The target is magnesium-dependent phosphatase-1 from Tetranychidae, and the sequence shown may be one domain of the protein.

Target sequence: MKLTSLLRAAGKPRLAMIDLDFTLWPWGVDKFKMVPPYFKKDDGVYDSKGVKMEPFPEAEKALRLIKEHGIDLAAVSRSYYYHGGPVLLFYYGWSELFAHQEVFPARKTHHVTKLHEATGIPYSEMLLFDDEKRNIDDLSPLGVHCVEVNPNQGLTLNLVKKALESFGQLSGDQQQRAKIAG

Starting nanobody (VHH), numbered sequentially rather than by an antibody scheme: QVQLQESGGGLVQAGDSLRLSCAASGRTIDDYDMGWFRQAPGKEREFVAASYGVDLYADSVKGRFTISRNNAKNTVYLQMNSLKPEDTAVYYCVAQAPDRSFNLFRSSAYDYWGQGTQVTVSS

In silico complex, binder last:
């Protein structure tokens, strides 16, 4: 028996998977409404036509709140334009917040499986924030705790707080049931 | 599989310029994401620059270093101007196939590495 196992904070996820488009910013990078290449000026990030690219107003604070709880972040995206998201994360200064970035055009079951294999983190200890119901429908049966993001608001502080509180209640029940069954 | 060989390192004085070259073989670099990392003694490898759809630079080198390519010669360059003693390090050319995303600041994201070339900047 390891002391660290006894001291592990019950009821929090070990990994939070964060969708990019319509979760951190109000566009899809592979739809090219914002025209690549993107570039950073002293006062912000811009597309090739000079349109300013502003993320959702609470996105950064929400990401940092998750990190402050000791939860690793993974970016997960189905985008065919695989440079777009990572470049934006870099320009906004958010690349260092993410322990993992998985951006490729497949069902997100592939992204989650890859993260599970790379980290050893059980699906039941993973949290997903995603604006698309199809991704939630694909991942919930695996035991991932999925949170639907409003694509008009993106990731917010309130959504994160509610998700972490809800996760703690569900995980506590699961841990208690495992002890009784075991 | 791409193979990478750096050259152009050496001993220079603060304020000098130096150009590193990275010759690639085995495959053309046209579609590869290319970059440079460096490692000073006793420190972790750190990101310097990347050609990743656009040219990206670490804050510590922005405005002084320029990454560029010559696809006809299958070569990537790092032009280093206004060198400082803090730039002293082994410089590594790195490459990754462009068919997937990765965290470009992490050395573990790159599959292909050169052997490194020493740059020493004396004050």

The structures and binding effects described here are computed predictions, not experimental results.

The first variant combines Y to P at position 52, in the binder's CDR2, with R to G at position 100, in CDR3. In the starting design, which serves as the parent, Y52 rests against the target's helical residues H83, P86 and V87, while R100 lies near the like-charged target K114. The pair is predicted to diminish binding severely, and no reliable bound arrangement emerges. Any relief of charge repulsion is probably outweighed by losing the aromatic ring or by the altered backbone flexibility.

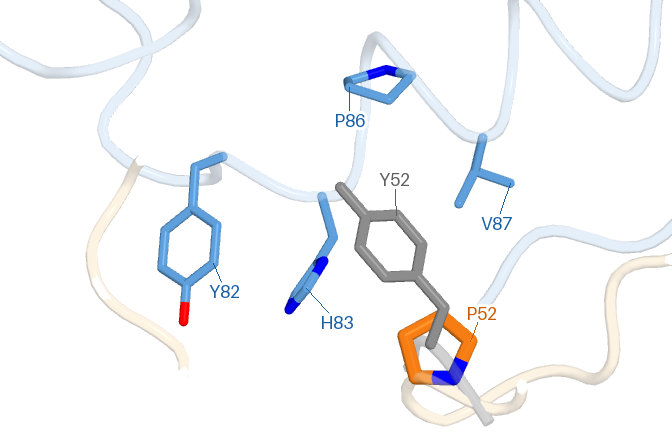
Y to P at binder position 52, with the old side chain in gray, the new one in orange and target Y82, H83, P86 and V87 in blue. Dashes in these pictures mark polar contacts in a single prediction; some don't hold up in repeat predictions, and the text doesn't count them.

The next variant makes only the replacement of Y to P at position 52, again removing the ring that covers target H83, P86 and V87. The modelled interaction gets much weaker, and the binder's placement is again uncertain. This replacement is therefore sufficient for a large loss. Proline offers little of tyrosine's surface and may also distort CDR2.

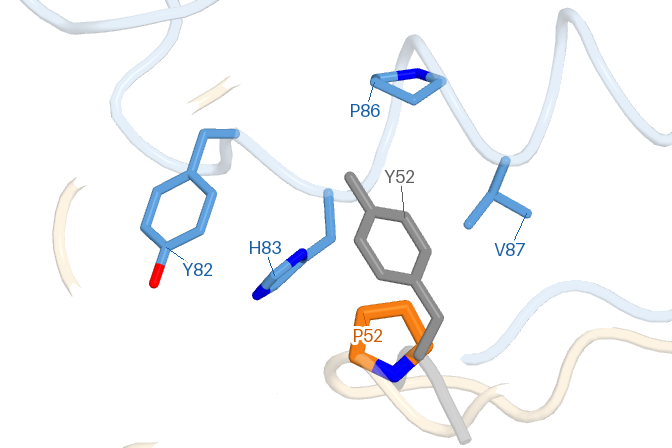
Y to P at binder position 52, shown with target Y82, H83, P86 and V87.

In CDR3, D to S at position 99 replaces an aspartate that only grazes Y82, a target loop residue. The change is predicted to be neutral and is not kept. Serine makes no consistent contact with the target, while binder V54 reaches target P37 and binder R100 moves away from target K114. The carboxylate appears to contribute little.

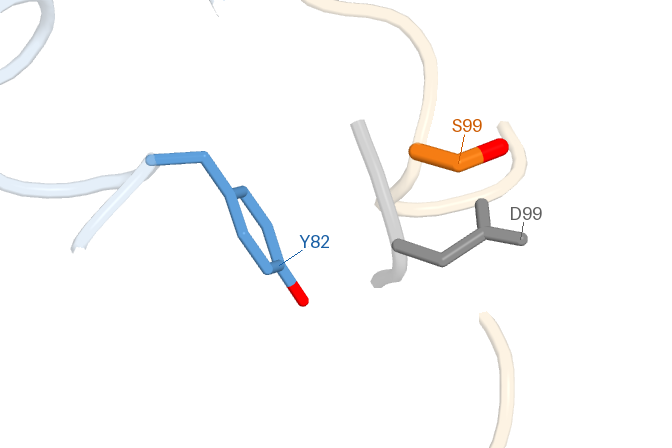
D to S at binder position 99, shown with target Y82.

G to D at position 53 adds a charged side chain to CDR2, where the glycine has only marginal contact with target H83. This is predicted to be deleterious, so the parent is unchanged. With no dependable pose, the cause is unclear, although aspartate may crowd the neighbouring binder Y52 or restrict a backbone that favors glycine.

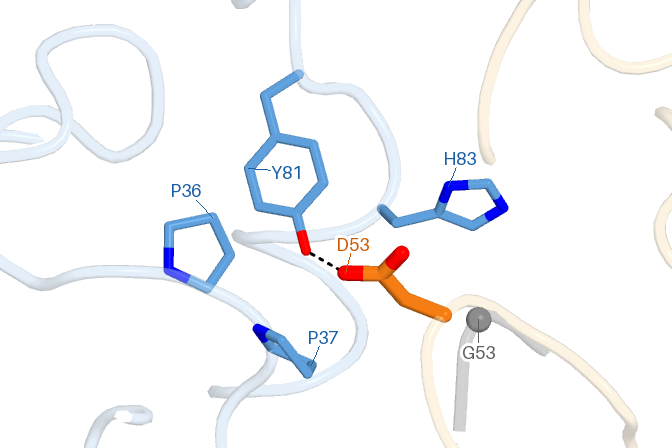
G to D at binder position 53, shown with target P36, P37, Y81 and H83.

Another variant pairs G to D at position 53 with F to T at position 102, in CDR3. The old residues merely brush target H83 and Q101, respectively. Predicted binding stays about level with the parent, which is retained. D53 lies against target Y81 and hydrogen bonds to it, T102 lightly touches target P86 and Q101, and binder Y52 loses its packing with P86. Since D53 alone is unfavorable, threonine seems to offset its cost, though the contacts do not show how.

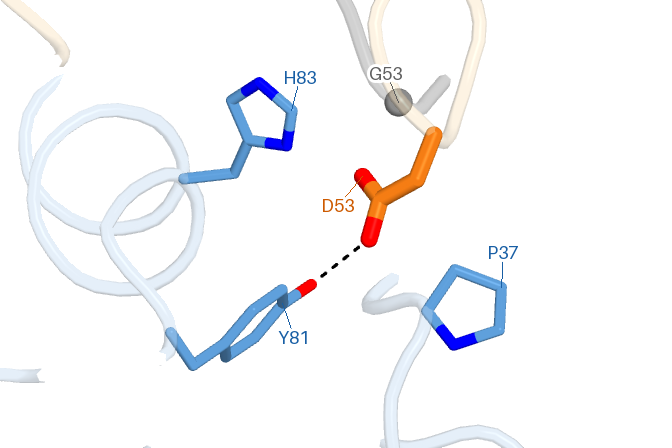
G to D at binder position 53, shown with target P37, Y81 and H83.

L to I at position 56, in CDR2, is tested together with S to A at position 101, in CDR3. The leucine sits against the target's helical F90 and Y91, and the serine against V103 in a target strand. The combination is predicted to be strongly deleterious and is discarded. It yields no trustworthy pose. Isoleucine branches closer to the backbone and may fit the aromatic pair poorly, but the two replacements cannot be separated here.

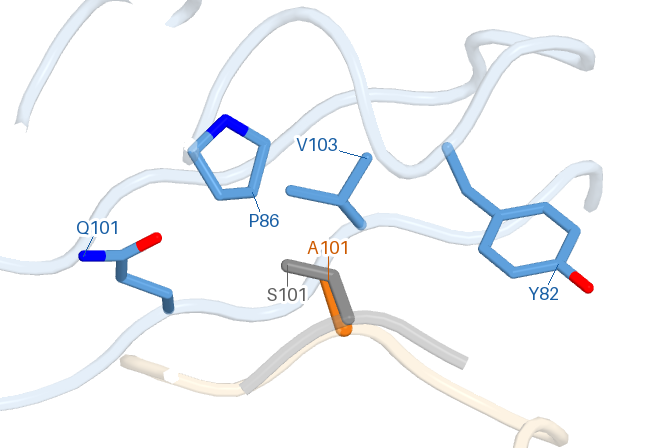
S to A at binder position 101, shown with target Y82, P86, Q101 and V103.

D to E at position 33, in CDR1, is then combined with G to D at position 53. Binder D33 packs against target H83 and hydrogen bonds to it, whereas G53 hardly meets that histidine. The modelled interaction gets weaker, and the parent stands. The binding geometry is unresolved. A longer acid could misplace the hydrogen bond, but D53 alone gives a similar loss, so glutamate cannot be singled out.

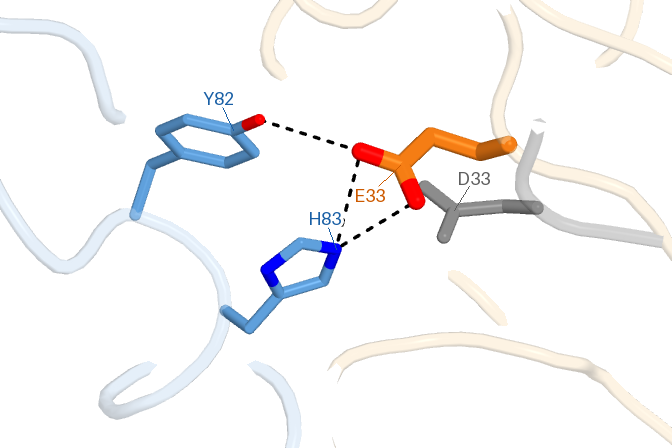
D to E at binder position 33, shown with target Y82 and H83.

Two CDR3 replacements follow, F to T at position 102 and L to F at position 104. Binder F102 skims target Q101, and L104 leans on target F90. Together they are predicted to boost binding greatly, and this variant becomes the parent. The new binder F104 spans target P86 and F90, while T102 remains peripheral. Binder D33 gains packing and a hydrogen bond with target Y82. Binder N103 exchanges a hydrogen bond to the backbone of target S95 for one to target Q101, and binder F105 leaves target F90. Broader coverage of the helix by the new ring is a plausible explanation, although threonine may share the credit.

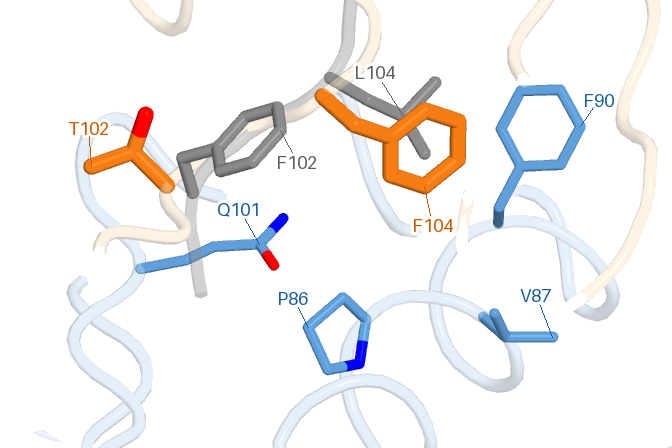
L to F at binder position 104 and F to T at position 102, shown with target P86, V87, F90 and Q101.

On this parent, D to N at position 99 converts the acid that grazes target Y82 into an amide of similar size. The replacement is predicted to be beneficial and is carried forward. N99 makes only slight contact with target Y82 and F104, which does not explain the gain. Removing the charge may help, but serine was neutral in the earlier parent, so the amide or its new surroundings probably matter too.

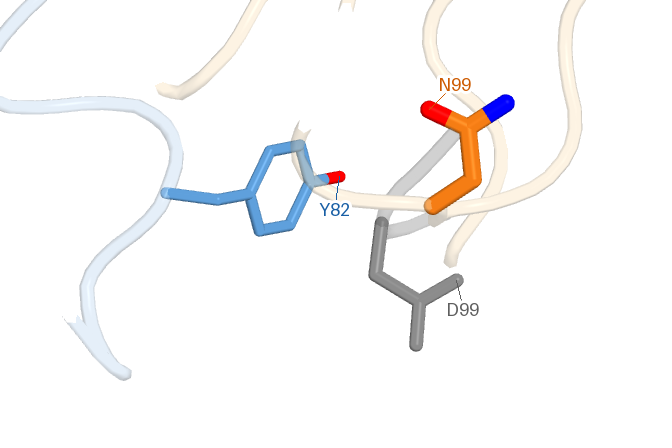
D to N at binder position 99, shown with target Y82.

G to D at position 53 is next applied to the updated parent, where glycine still sits at the fringe of target H83. It is predicted to diminish binding and is set aside. D53 again packs and hydrogen bonds with target Y81, and binder V54 and F105 gain contact with target F39 and F90, respectively. However, binder Y52 loses target Y82, P86 and V87. The new polar contact seems to come at the expense of the neighbouring ring, whose packing also suffered, less extensively, in the neutral variant containing D53.

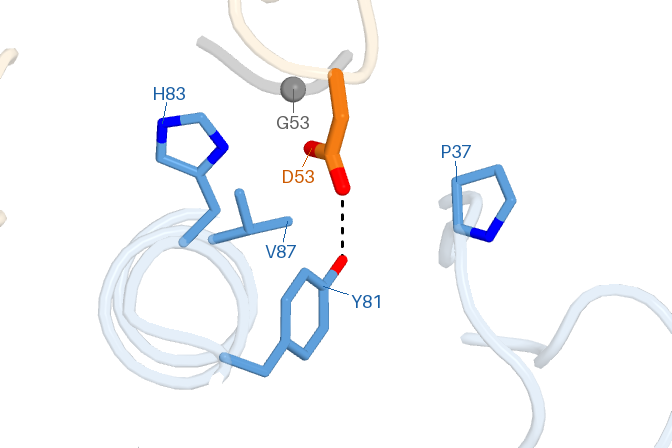
G to D at binder position 53, shown with target P37, Y81, H83 and V87.

L to F at position 56 enlarges the CDR2 side chain that meets target F90 and Y91. The modelled interaction gets weaker, so leucine stays. F56 keeps those partners and adds target V87, while binder T102 and F105 gain packing with target P86 and F90, respectively. Meanwhile, the binder's framework F47 loses target F90, its V54 loses target V87, and its F104 loses target P86. The larger ring appears to displace neighbours that already fit the helix well.

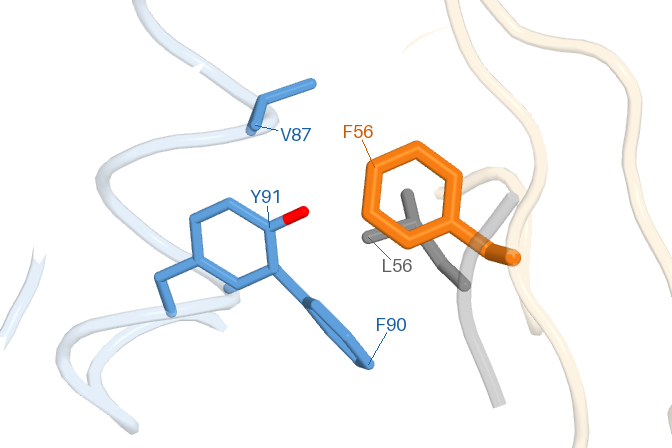
L to F at binder position 56, shown with target V87, F90 and Y91.

Y to W at position 52 puts a larger aromatic group in place of the tyrosine, which in this parent contacts target Y82, H83, P86 and V87. The replacement is predicted to diminish binding sharply and is not adopted. W52 retains only H83, although binder S101 now packs against target Y82 and hydrogen bonds to its backbone. The indole is probably too bulky to settle against P86 and V87.

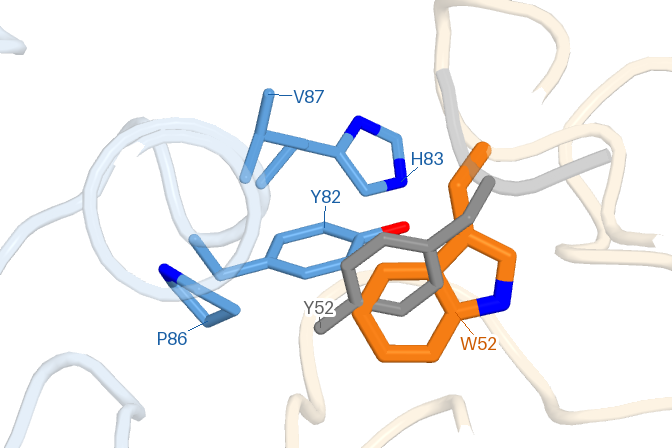
Y to W at binder position 52, shown with target Y82, H83, P86 and V87.

A further CDR3 variant carries S to A at position 101 and F to S at position 105. In the parent, S101 hydrogen bonds to target E102 and lies along the strand from E102 to F104, while binder F105 rests on target S95. The pair is predicted to be beneficial, giving a new parent. A101 now packs against target Y82, and S105 against target F90. Binder L56 and F104 both reach target V87, and binder R106 hydrogen bonds to the backbone of target E96, although binder N103 loses its bond to target Q101. Smaller side chains may let the loop settle closer to the helix, but neither replacement is tested alone. Alanine's tolerance here also casts suspicion on I56 in the earlier pairing, albeit in a different parent.

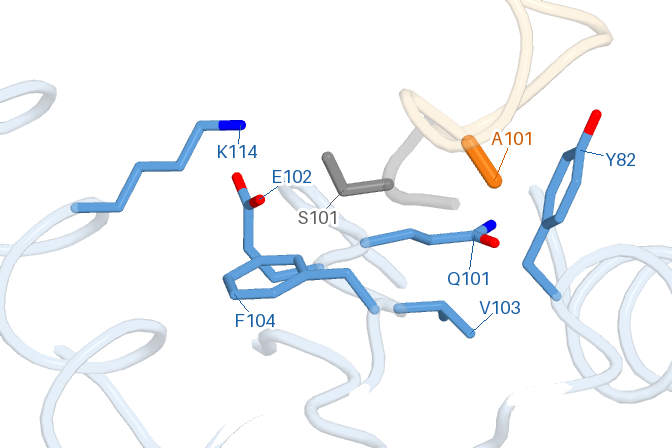
S to A at binder position 101, shown with target Y82, Q101, E102, V103, F104 and K114.

Y to F at position 52 removes the hydroxyl from the ring lying against target Y82, H83, P86 and V87. The modelled interaction gets stronger, and the replacement is kept. F52 preserves the helix contacts but releases Y82. Binder R100 forms a salt bridge with target E102 and packs against target F104, despite again approaching target K114. Contacts lapse between binder N99 and target Y82 (packing), binder F104 and target V87, and binder R106 and the target E96 backbone. Taken with the proline and tryptophan results, this suggests that the site suits a six-membered aromatic ring and has no need of the hydroxyl, though the salt bridge may also contribute.

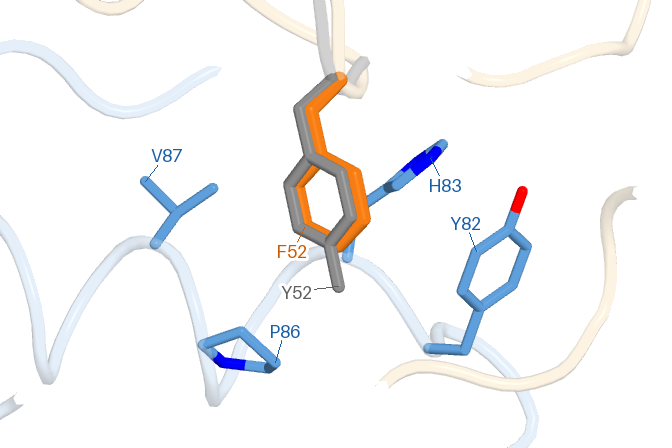
Y to F at binder position 52, shown with target Y82, H83, P86 and V87.

F to I at position 104 exchanges the binder ring that bridges target P86 and F90 for a branched aliphatic group. This is predicted to be deleterious, and phenylalanine is retained. I104 touches target P86 and V87 but not F90. Binder N103 gains packing with target S95, whereas binder D33 and P98 lose theirs with target Y82, and binder R100 loses target F104. Hydrophobicity alone seems insufficient, and the ring's reach to F90 may help position the rest of CDR3.

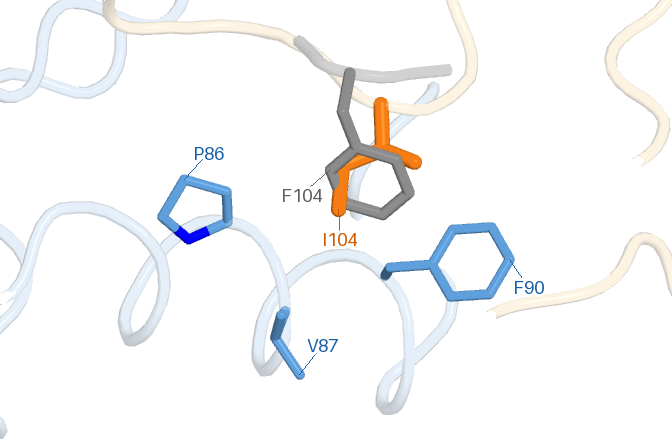
F to I at binder position 104, shown with target P86, V87 and F90.

The best design overall carries F52, N99, A101, T102, F104 and S105 as its replacements. It is predicted to bind far more strongly than the starting nanobody, and its interface is modelled with confidence.

Final sequence: QVQLQESGGGLVQAGDSLRLSCAASGRTIDDYDMGWFRQAPGKEREFVAASFGVDLYADSVKGRFTISRNNAKNTVYLQMNSLKPEDTAVYYCVAQAPNRATNFSRSSAYDYWGQGTQVTVSS

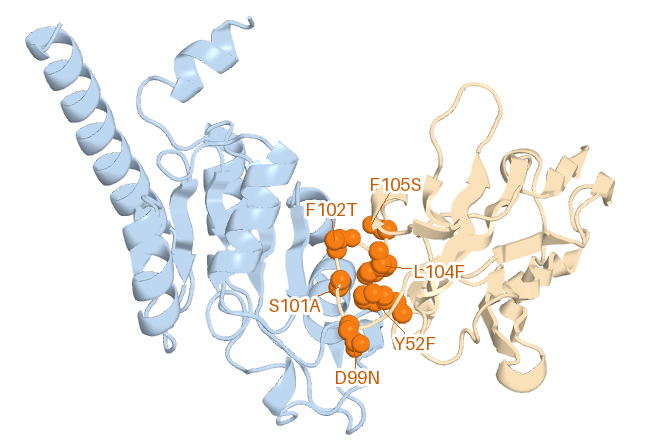
The whole final complex, with the target in pale blue, the binder in pale orange and the side chains that differ from the start as orange spheres.

For this target, the predictions favor closely fitted hydrophobic coverage of the helix bearing H83, P86, V87, F90 and Y91. Phenylalanine is preferred at binder positions 52 and 104 and leucine at 56, supported by binder F47 and V54. Polar contacts surround this core: binder D33 hydrogen bonds to target Y82 and H83, the backbone of binder N99 to target Y82, and binder R106 to the backbone of target F98 and A99, while binder R100 pairs with target E102. Asparagine is favored at binder position 99, and small residues at 101, 102 and 105 are supported only in combination with other replacements. The predictions argue against proline or tryptophan at binder position 52, aspartate at 53, phenylalanine and possibly isoleucine at 56, and isoleucine at 104. An added contact appears to be a poor trade when it disturbs the packing on the target helix.